Scientist: The target is bacterial phosphoheptose isomerase 1: MKNFLKEYADKESQLITNLSATEFQKAIDILNDAYKKGKQIFIVGNGGSASTANHFVCDLGKNGVQKKGQRRFRIISLSDNTEKITAFGNDVAFEEIFSEQLENLMNDGDVLIVLSASGNSPNLIKACEFAEKKNAKIIGLTGFDGGKVMNFAHSNLIVQAESYEQIEDVHLMILHMIVSYYKVYPNVLTD

The starting nanobody, numbered sequentially along its chain, is: QVQLVESGGGSVQAGGSLRLSCAASGSLLSFRRVAWFRQAPGKGREGVAVIIQGAFYADAVKGRFTISQDNAKNTLYLQMNSLKPEDTAMYYCAAANKGGGYSIFGPDGDYNYWGQGTQVTVSS

Predicted starting complex, target first:
């Protein structure tokens, strides 16, 4: 048991240490530009990554801008409305559940954040294809080899691991690091 | 198309070192993945080391092998230290333009470009 916990922790620490600062900076630059231009930010994920997407909406949307009177990020999850997900899944196709919501909501130049350990889920790829037609910027949080999402994303935060659990751990850490970044350096949004 | 040419293979005693080189006819930065694979006699081809955003190694070689690339020379390297007889194999340089797998190395079919291979033989 002690060896399992240590091995898990050591691998997790290595994954965090090996995160690309360049790709993290690209993600921050995309979010800064979206904020300054008043663009919307959409976030999507399946299963546990749906929960992570919804969690980030609260973290960034409430806490990313803490100064009283300053406008907040326009961040929206497409993983939080059971009615739209089941209606589009039942009446159109499960692979269209996110892209159909983007059709209602996404404007040219908006942002899409994609959370997918594999980077290969068809409904996420359909969302990427739609976002590309809207000239959106795409931020991908993935694992393994980056999957098909990597082909669309302008920032590729690939957790180079083959454990879904550790990939998803690090995805949440990345999203928390983004929120922490804005708490430490709030003036990047007004400059 | 891009060509990959390996060199630096040979025979060495256990505990020795070799450095493999893979010269590319085009920019290595244009590839999503650049990797070393190996195939021992009678076995399937297996991943050894890969660069995507950072280096990743098979467990059997971690701590002993180092993958690197020189973008000015368009050359991929594999530094192999503390060689063991079980490292005996044909070593292949490979590159891929796209991902889509469920592993960091990905299956062989994900790689669009392959070298001819260079033999590494490690004697007891």
């Amino acid at each position: 048991m002690k060896n399992f916990l240590k091995e898990y922790a050591d691998k997790e620490s290595q994954l965090i240490t090996n995160l690309s600062a360049t790709e993290f900076q690209k993600a921050i630059d995309i979010l800064n530009d979206a904020y300054k231009k008043g663009k919307q930010i959409f976030i999507v994920g399946n299963g546990g990554s749906a929960s992570t997407a919804n969690h980030f909406v609260c973290d960034l949307g409430k806490n990313g801008v803490q100064k009283k009177g300053q406008r907040r990020f326009r961040i929206i999850s497409l993983s939080d409305n059971t009615e739209k997900i089941t209606a589009f899944g039942n009446d159109v196709a499960f692979e269209e559940i996110f892209s159909e919501q983007l059709e209602n909501l996404m404007n040219d130049g908006d942002v899409l954040i994609v959370l997918s350990a594999s980077g290969n889920s068809p409904n996420l790829i359909k969302a990427c294809e739609f976002a590309e037609k809207k000239n959106a910027k795409i931020i991908g949080l993935t694992g393994f080899d980056g999957g098909k999402v990597m082909n669309f994303a302008h920032s590729n935060l690939i957790v180079q691991a083959e454990s879904y659990e550790q990939i998803e751990d690090v995805h949440l850490m990345i999203l928390h690091m983004i929120v922490s970044y804005y708490k430490v350096y709030p003036n990047v949004l007004t400059d | 198309q891009v060509q990959l040419v390996e060199s630096g293979g040979g025979s060495v005693q256990a505990g020795g070192s070799l450095r493999l080189s893979c010269a590319a006819s085009g920019s290595l930065l244009s590839f999503r993945r650049v990797a070393w694979f190996r195939q021992a006699p009678g076995k399937g081809r297996e991943g050894v080391a890969v660069i995507i955003q950072g280096a990743f190694y098979a467990d059997a070689v971690k701590g002993r092998f180092t993958i690197s690339q020189d973008n000015a020379k368009n050359t991929l390297y594999l530094q192999m230290n503390s060689l063991k007889p079980e490292d005996t194999a044909m070593y292949y340089c490979a590159a891929a333009n796209k991902g889509g797998g469920y592993s960091i190395f990905g299956p062989d079919g994900d790689y669009n470009y392959w070298g001819q291979g260079t033999q590494v033989t490690v004697s007891s």

All structures and effects here are predicted, and none comes from a binding measurement. What does G99→F in the binder's CDR3 do in the first step?

Colleague: Predicted binding is reduced. The glycine only grazes the target, whereas phenylalanine rests against target G147, K148 and N151. Binder Y102 also reaches target F144, but binder K98 loses target N151, and binder G101 and Y102 lose target N120. The ring seems to fit at its neighbours' expense, so the starting design remains the current lead.

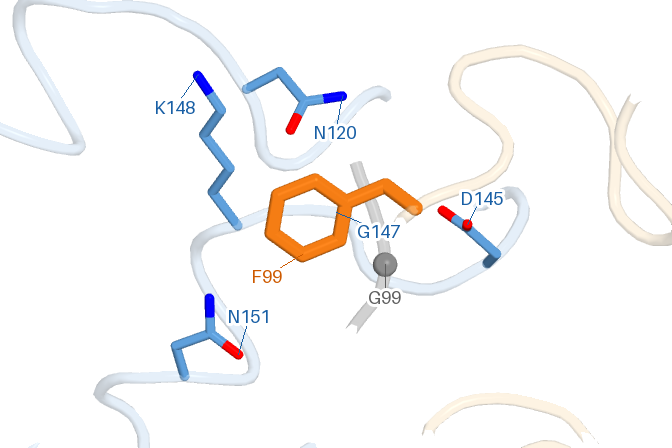
G99→F near target N120, D145, G147, K148 and N151, with the old side chain gray, the new one orange and target residues blue. Here and below, any dashes link polar atoms that lie close in one sampled model; the text counts only contacts that most of the models share.

Scientist: What about D108→E, also in CDR3?

Colleague: Predicted binding is essentially unchanged. Neither acidic side chain has a lasting contact with the target. Binder I52 picks up target M150, without evident benefit, and the mutation is not kept.

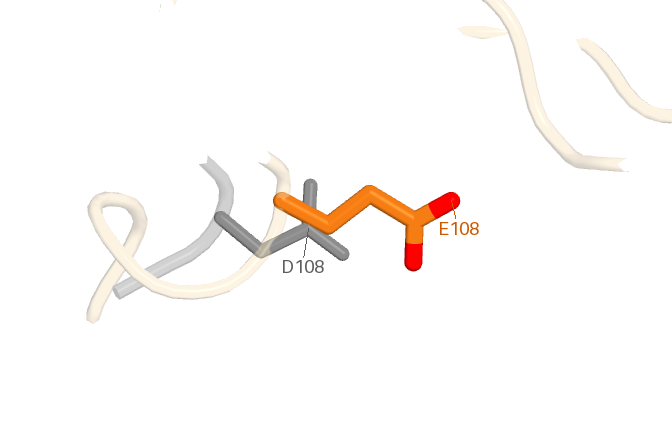
D108→E, with no target residue near enough to draw.

Scientist: And G54→A in CDR2?

Colleague: Computed binding goes up. Alanine keeps the backbone hydrogen bond to target Q160 and adds packing against target N18, while binder Q53 gains a hydrogen bond to the backbone of target I158. The methyl group plausibly fills a small space and steadies the loop. This becomes the current lead.

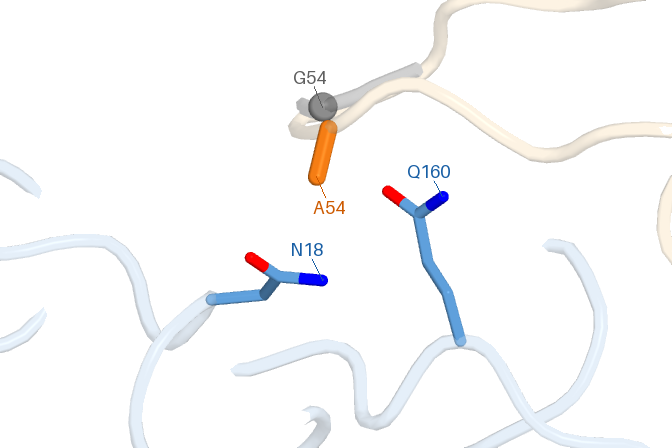
G54→A beside target N18 and Q160.

Scientist: How does G99→F/S103→T/N112→D in CDR3 compare with that?

Colleague: It is a better predicted binder, and all three mutations carry forward. Where glycine skimmed target D145 and G147, F99 now lies against target D145 and M150, a different seat from the one in the first step. Methionine is a good nonpolar partner for an aromatic ring. Binder position 103 touches the target only lightly before and after, and 112 makes no stable contact. No single mutation can take the credit, especially as G99→F alone did worse in the starting design.

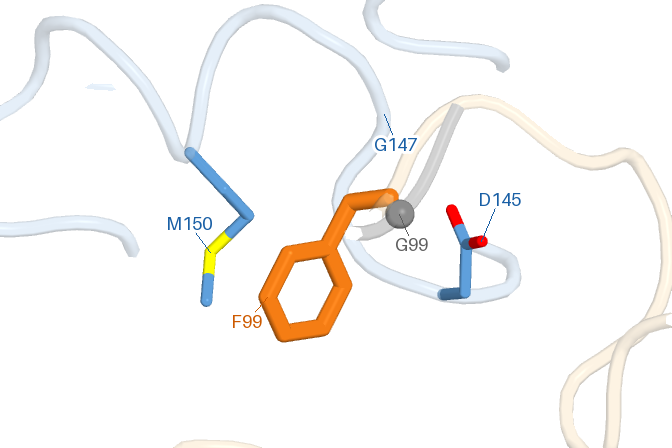
G99→F among target D145, G147 and M150.

Scientist: What happens with F99→L?

Colleague: Computed binding goes down. Leucine still meets target D145 and M150, but binder Q53 loses target S20 and binder Y102 loses target N120. Binder D110 also moves away from the like charge of target D145, which apparently does not compensate. The flat ring may support the surrounding interface better than a branched chain does. F99 stays.

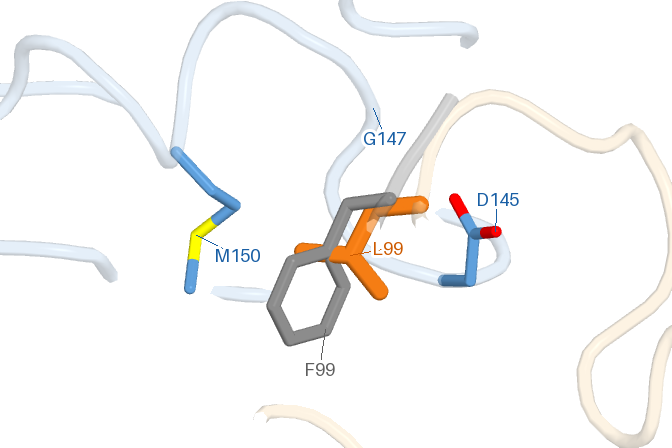
F99→L near target D145, G147 and M150.

Scientist: Further along CDR3, what does Y102→H give?

Colleague: A poorer predicted binder. Tyrosine sits against target S118 and N120, while histidine moves to target F144 and hydrogen-bonds to target Y164. The backbone hydrogen bond from binder G101 to target D145 disappears too. The new contacts seem to be worth less than those they replace.

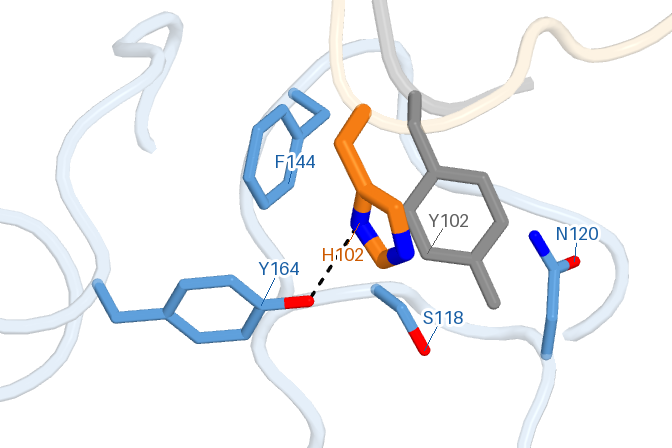
Y102→H with target S118, N120, F144 and Y164.

Scientist: And a larger ring, Y102→W?

Colleague: Predicted binding is reduced. Tryptophan packs against target S118 and N120 just as tyrosine does, so the contacts do not explain the drop. The current lead keeps its tyrosine.

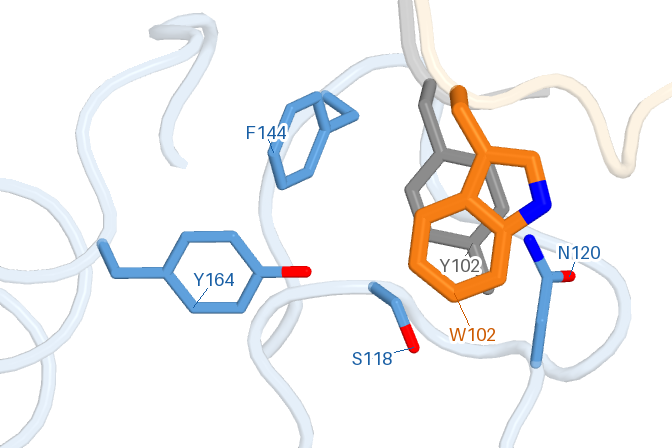
Y102→W with target S118, N120, F144 and Y164.

Scientist: What about the next residue, with T103→N?

Colleague: Computed binding goes down sharply. Both side chains merely brush target F144, D145 and E162, which offers no explanation. Threonine's branched side chain might help shape the loop between binder Y102 and I104, but that is conjecture. T103 stays.

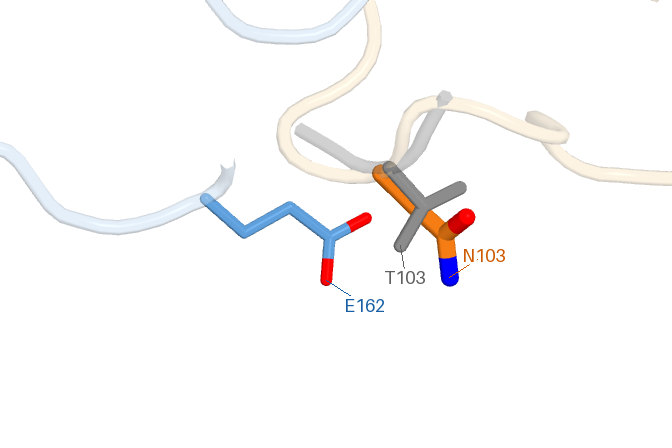
T103→N near target E162.

Scientist: In CDR2, how does I52→T fare?

Colleague: It is a poorer predicted binder. Isoleucine packs against target D145, whereas the shorter, more polar threonine only grazes target I158 and Q160. A new backbone hydrogen bond between binder T103 and target D145 apparently cannot make up for the lost packing, and I52 is retained.

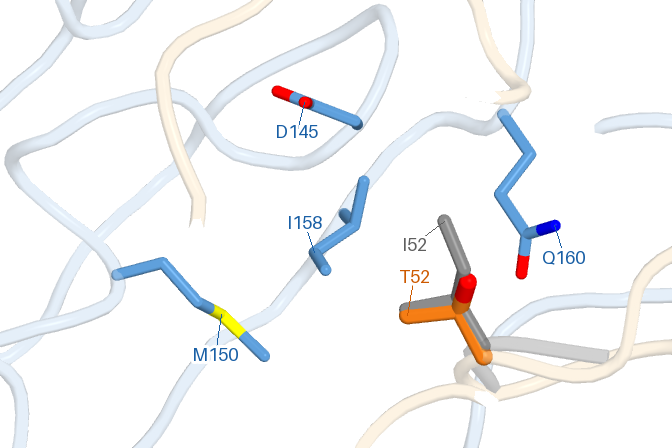
I52→T among target D145, M150, I158 and Q160.

Scientist: The next step spans all three CDRs, with R33→N/I52→E/G101→Q. What comes of it?

Colleague: Predicted binding is greatly reduced, and the complex has no reliable modelled arrangement, so the new contacts are unknown. In the current lead, all three positions engage target D145: R33 by packing and a salt bridge, I52 by packing, and G101 by a backbone hydrogen bond. Removing a positive charge and adding a negative one beside an aspartate is probably unfavorable, though the mutations cannot be judged separately. None is kept.

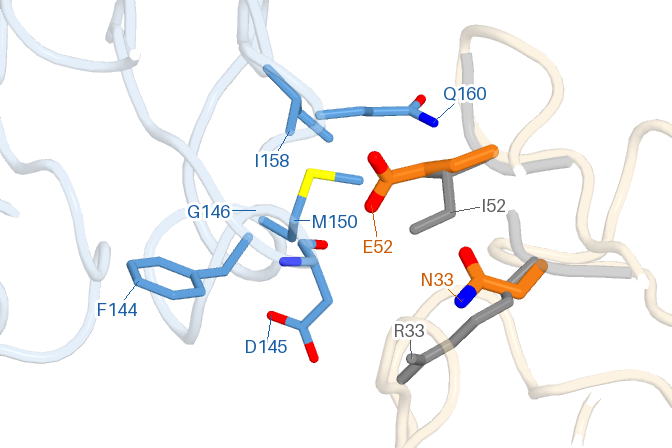
I52→E and R33→N laid onto the earlier design's pose, near target F144, D145, G146, M150, I158 and Q160.

Scientist: What does N97→Y in CDR3 do?

Colleague: Computed binding goes down. Asparagine lightly touches target N151, and tyrosine finds no steady partner. Binder T103 gains packing on target E162 and binder D110 moves away from target D145, but binder R32 loses its packing on target M150 and binder Q53 loses target S20. The bulky ring may disturb the loops indirectly, and it is not adopted.

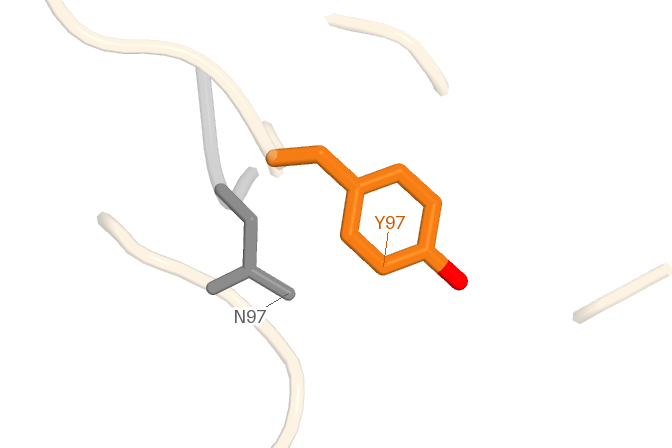
N97→Y, with no target residue within drawing range.

Scientist: And A54→G/A55→P/F99→G?

Colleague: That makes a poorer predicted binder. Binder position 54 keeps its hydrogen bond to target Q160 but gives up target N18, and proline at 55 skims target Q160 as alanine does. Without its ring, position 99 leaves target M150 and hardly reaches target D145. Binder R32 also loses its hydrogen bond to the backbone of target M150. Lost packing is a likely cause, though the proline may contribute. The current lead stands.

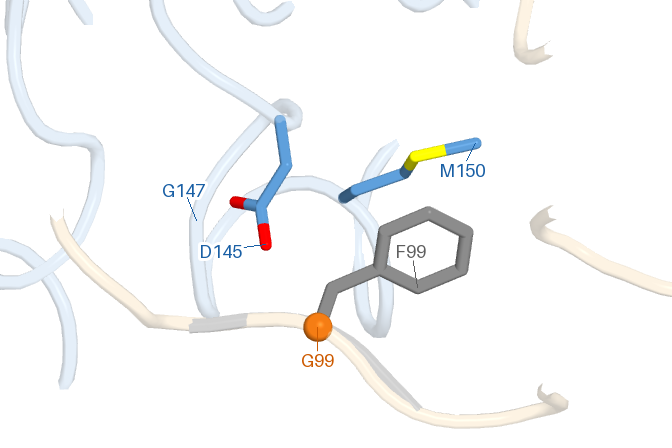
F99→G near target D145, G147 and M150.

Scientist: What about R33→S alone, in CDR1?

Colleague: Predicted binding is reduced. Arginine packs against target D145 and forms a salt bridge with it, while the short, neutral serine holds no contact. Binder R32 also lets go of target M150, and binder Q53 of target S20. This suggests that the charge pair helps position nearby parts of the binder as well, so R33 stays.

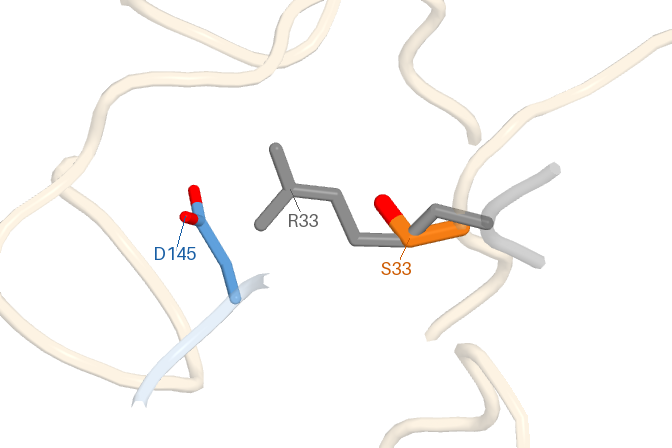
R33→S beside target D145.

Scientist: How does G101→S in CDR3 turn out?

Colleague: Predicted binding is improved, and this becomes the current lead. Serine makes the same backbone hydrogen bond to target D145 as glycine, so the contacts do not account for the gain. Being less flexible, it may favor the loop's bound shape.

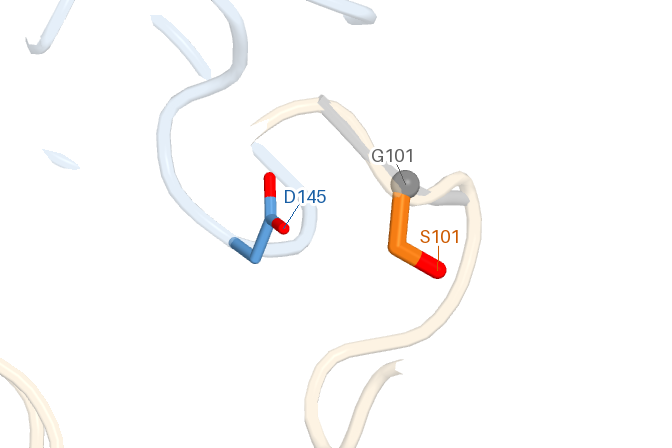
G101→S beside target D145.

Scientist: What does I52→V do to that design?

Colleague: Computed binding goes down steeply. Valine is only one carbon smaller, yet it merely grazes target D145, I158 and Q160, where isoleucine packs on D145. Binder F99 gains target G147, without rescuing the design. Since both threonine and nonpolar valine fall short, reach seems to matter at this position, and I52 remains.

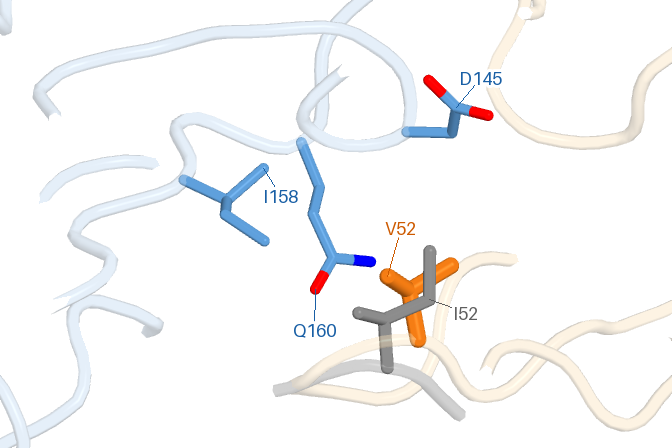
I52→V near target D145, I158 and Q160.

Scientist: And F99→M?

Colleague: It is a poorer predicted binder. Methionine keeps target D145 and M150 and adds target G147, but binder Q53 loses target S20 and binder Y102 loses target N120. Leucine gives up those same contacts, which strengthens the inference that the ring helps organize the wider interface. Phenylalanine is kept.

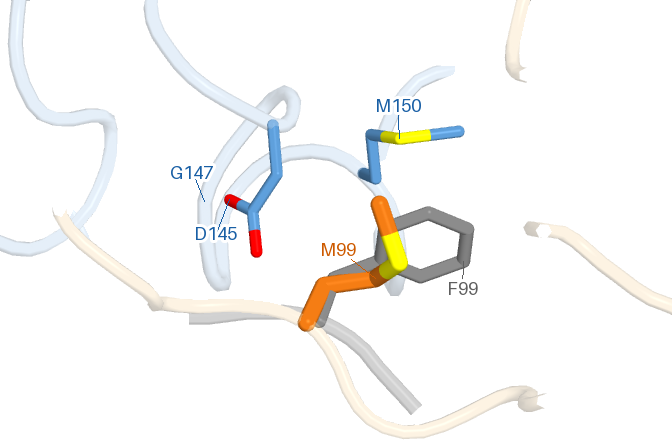
F99→M among target D145, G147 and M150.

Scientist: What happens with Y102→N?

Colleague: Predicted binding is reduced. Like histidine, asparagine leaves target S118 and N120 for target F144. Binder S101 gains a hydrogen bond to target D145, while binder Q53 loses target S20. With smaller and larger replacements both doing worse, tyrosine's particular size and shape appear to suit this spot.

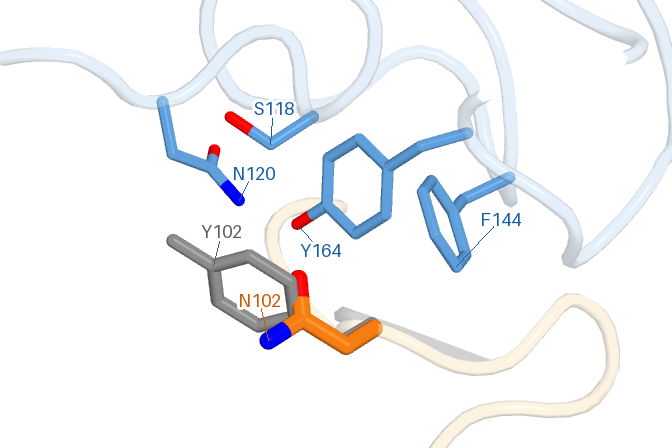
Y102→N with target S118, N120, F144 and Y164.

Scientist: Which design comes out best overall?

Colleague: The current lead, carrying G54→A/G99→F/G101→S/S103→T/N112→D. It is a far better predicted binder than the starting design, and its interface is modelled with confidence. Its sequence is: QVQLVESGGGSVQAGGSLRLSCAASGSLLSFRRVAWFRQAPGKGREGVAVIIQAAFYADAVKGRFTISQDNAKNTLYLQMNSLKPEDTAMYYCAAANKFGSYTIFGPDGDYDYWGQGTQVTVSS

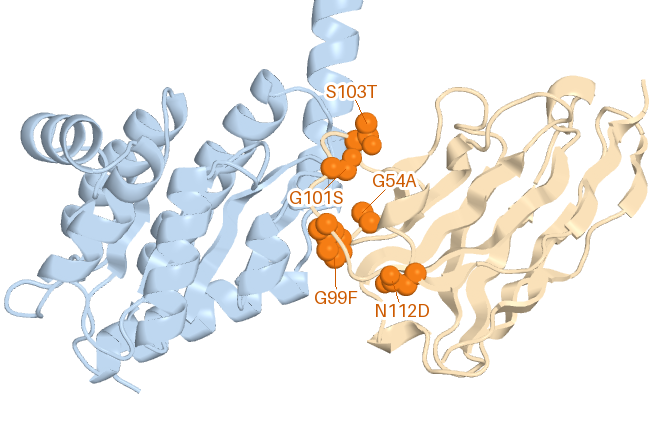
The whole final complex, with the target pale blue, the binder pale orange and the side chains that differ from the start as orange spheres.

Scientist: So what does this target want from a binder?

Colleague: The predictions favor a binder gathered around target D145. That means a long, positive arginine at binder position 33 for the salt bridge, a full-length isoleucine at 52 for packing, and backbone hydrogen bonds from G100 and position 101, where serine is preferred to glycine. In the final CDR3, phenylalanine at 99 suits target D145 and M150 better than leucine or methionine, and tyrosine at 102 suits target S118 and N120. Threonine at 103 is much preferred to asparagine despite its light contact.

In CDR2, a small alanine at 54 reaches target N18 while keeping the backbone bond to target Q160. Binder R32 holds target M150, binder Q53 links to target S20, N156, I158 and Q160, and binder I104 covers target F144 and Q160 through E162, although no step tests substitutions at those three positions.

The predictions argue against shortening binder residue 52, removing the charge at 33, adding a bulky ring at 97 or replacing the tyrosine at 102. They also warn against a side chain that gains contacts of its own while its neighbours lose theirs.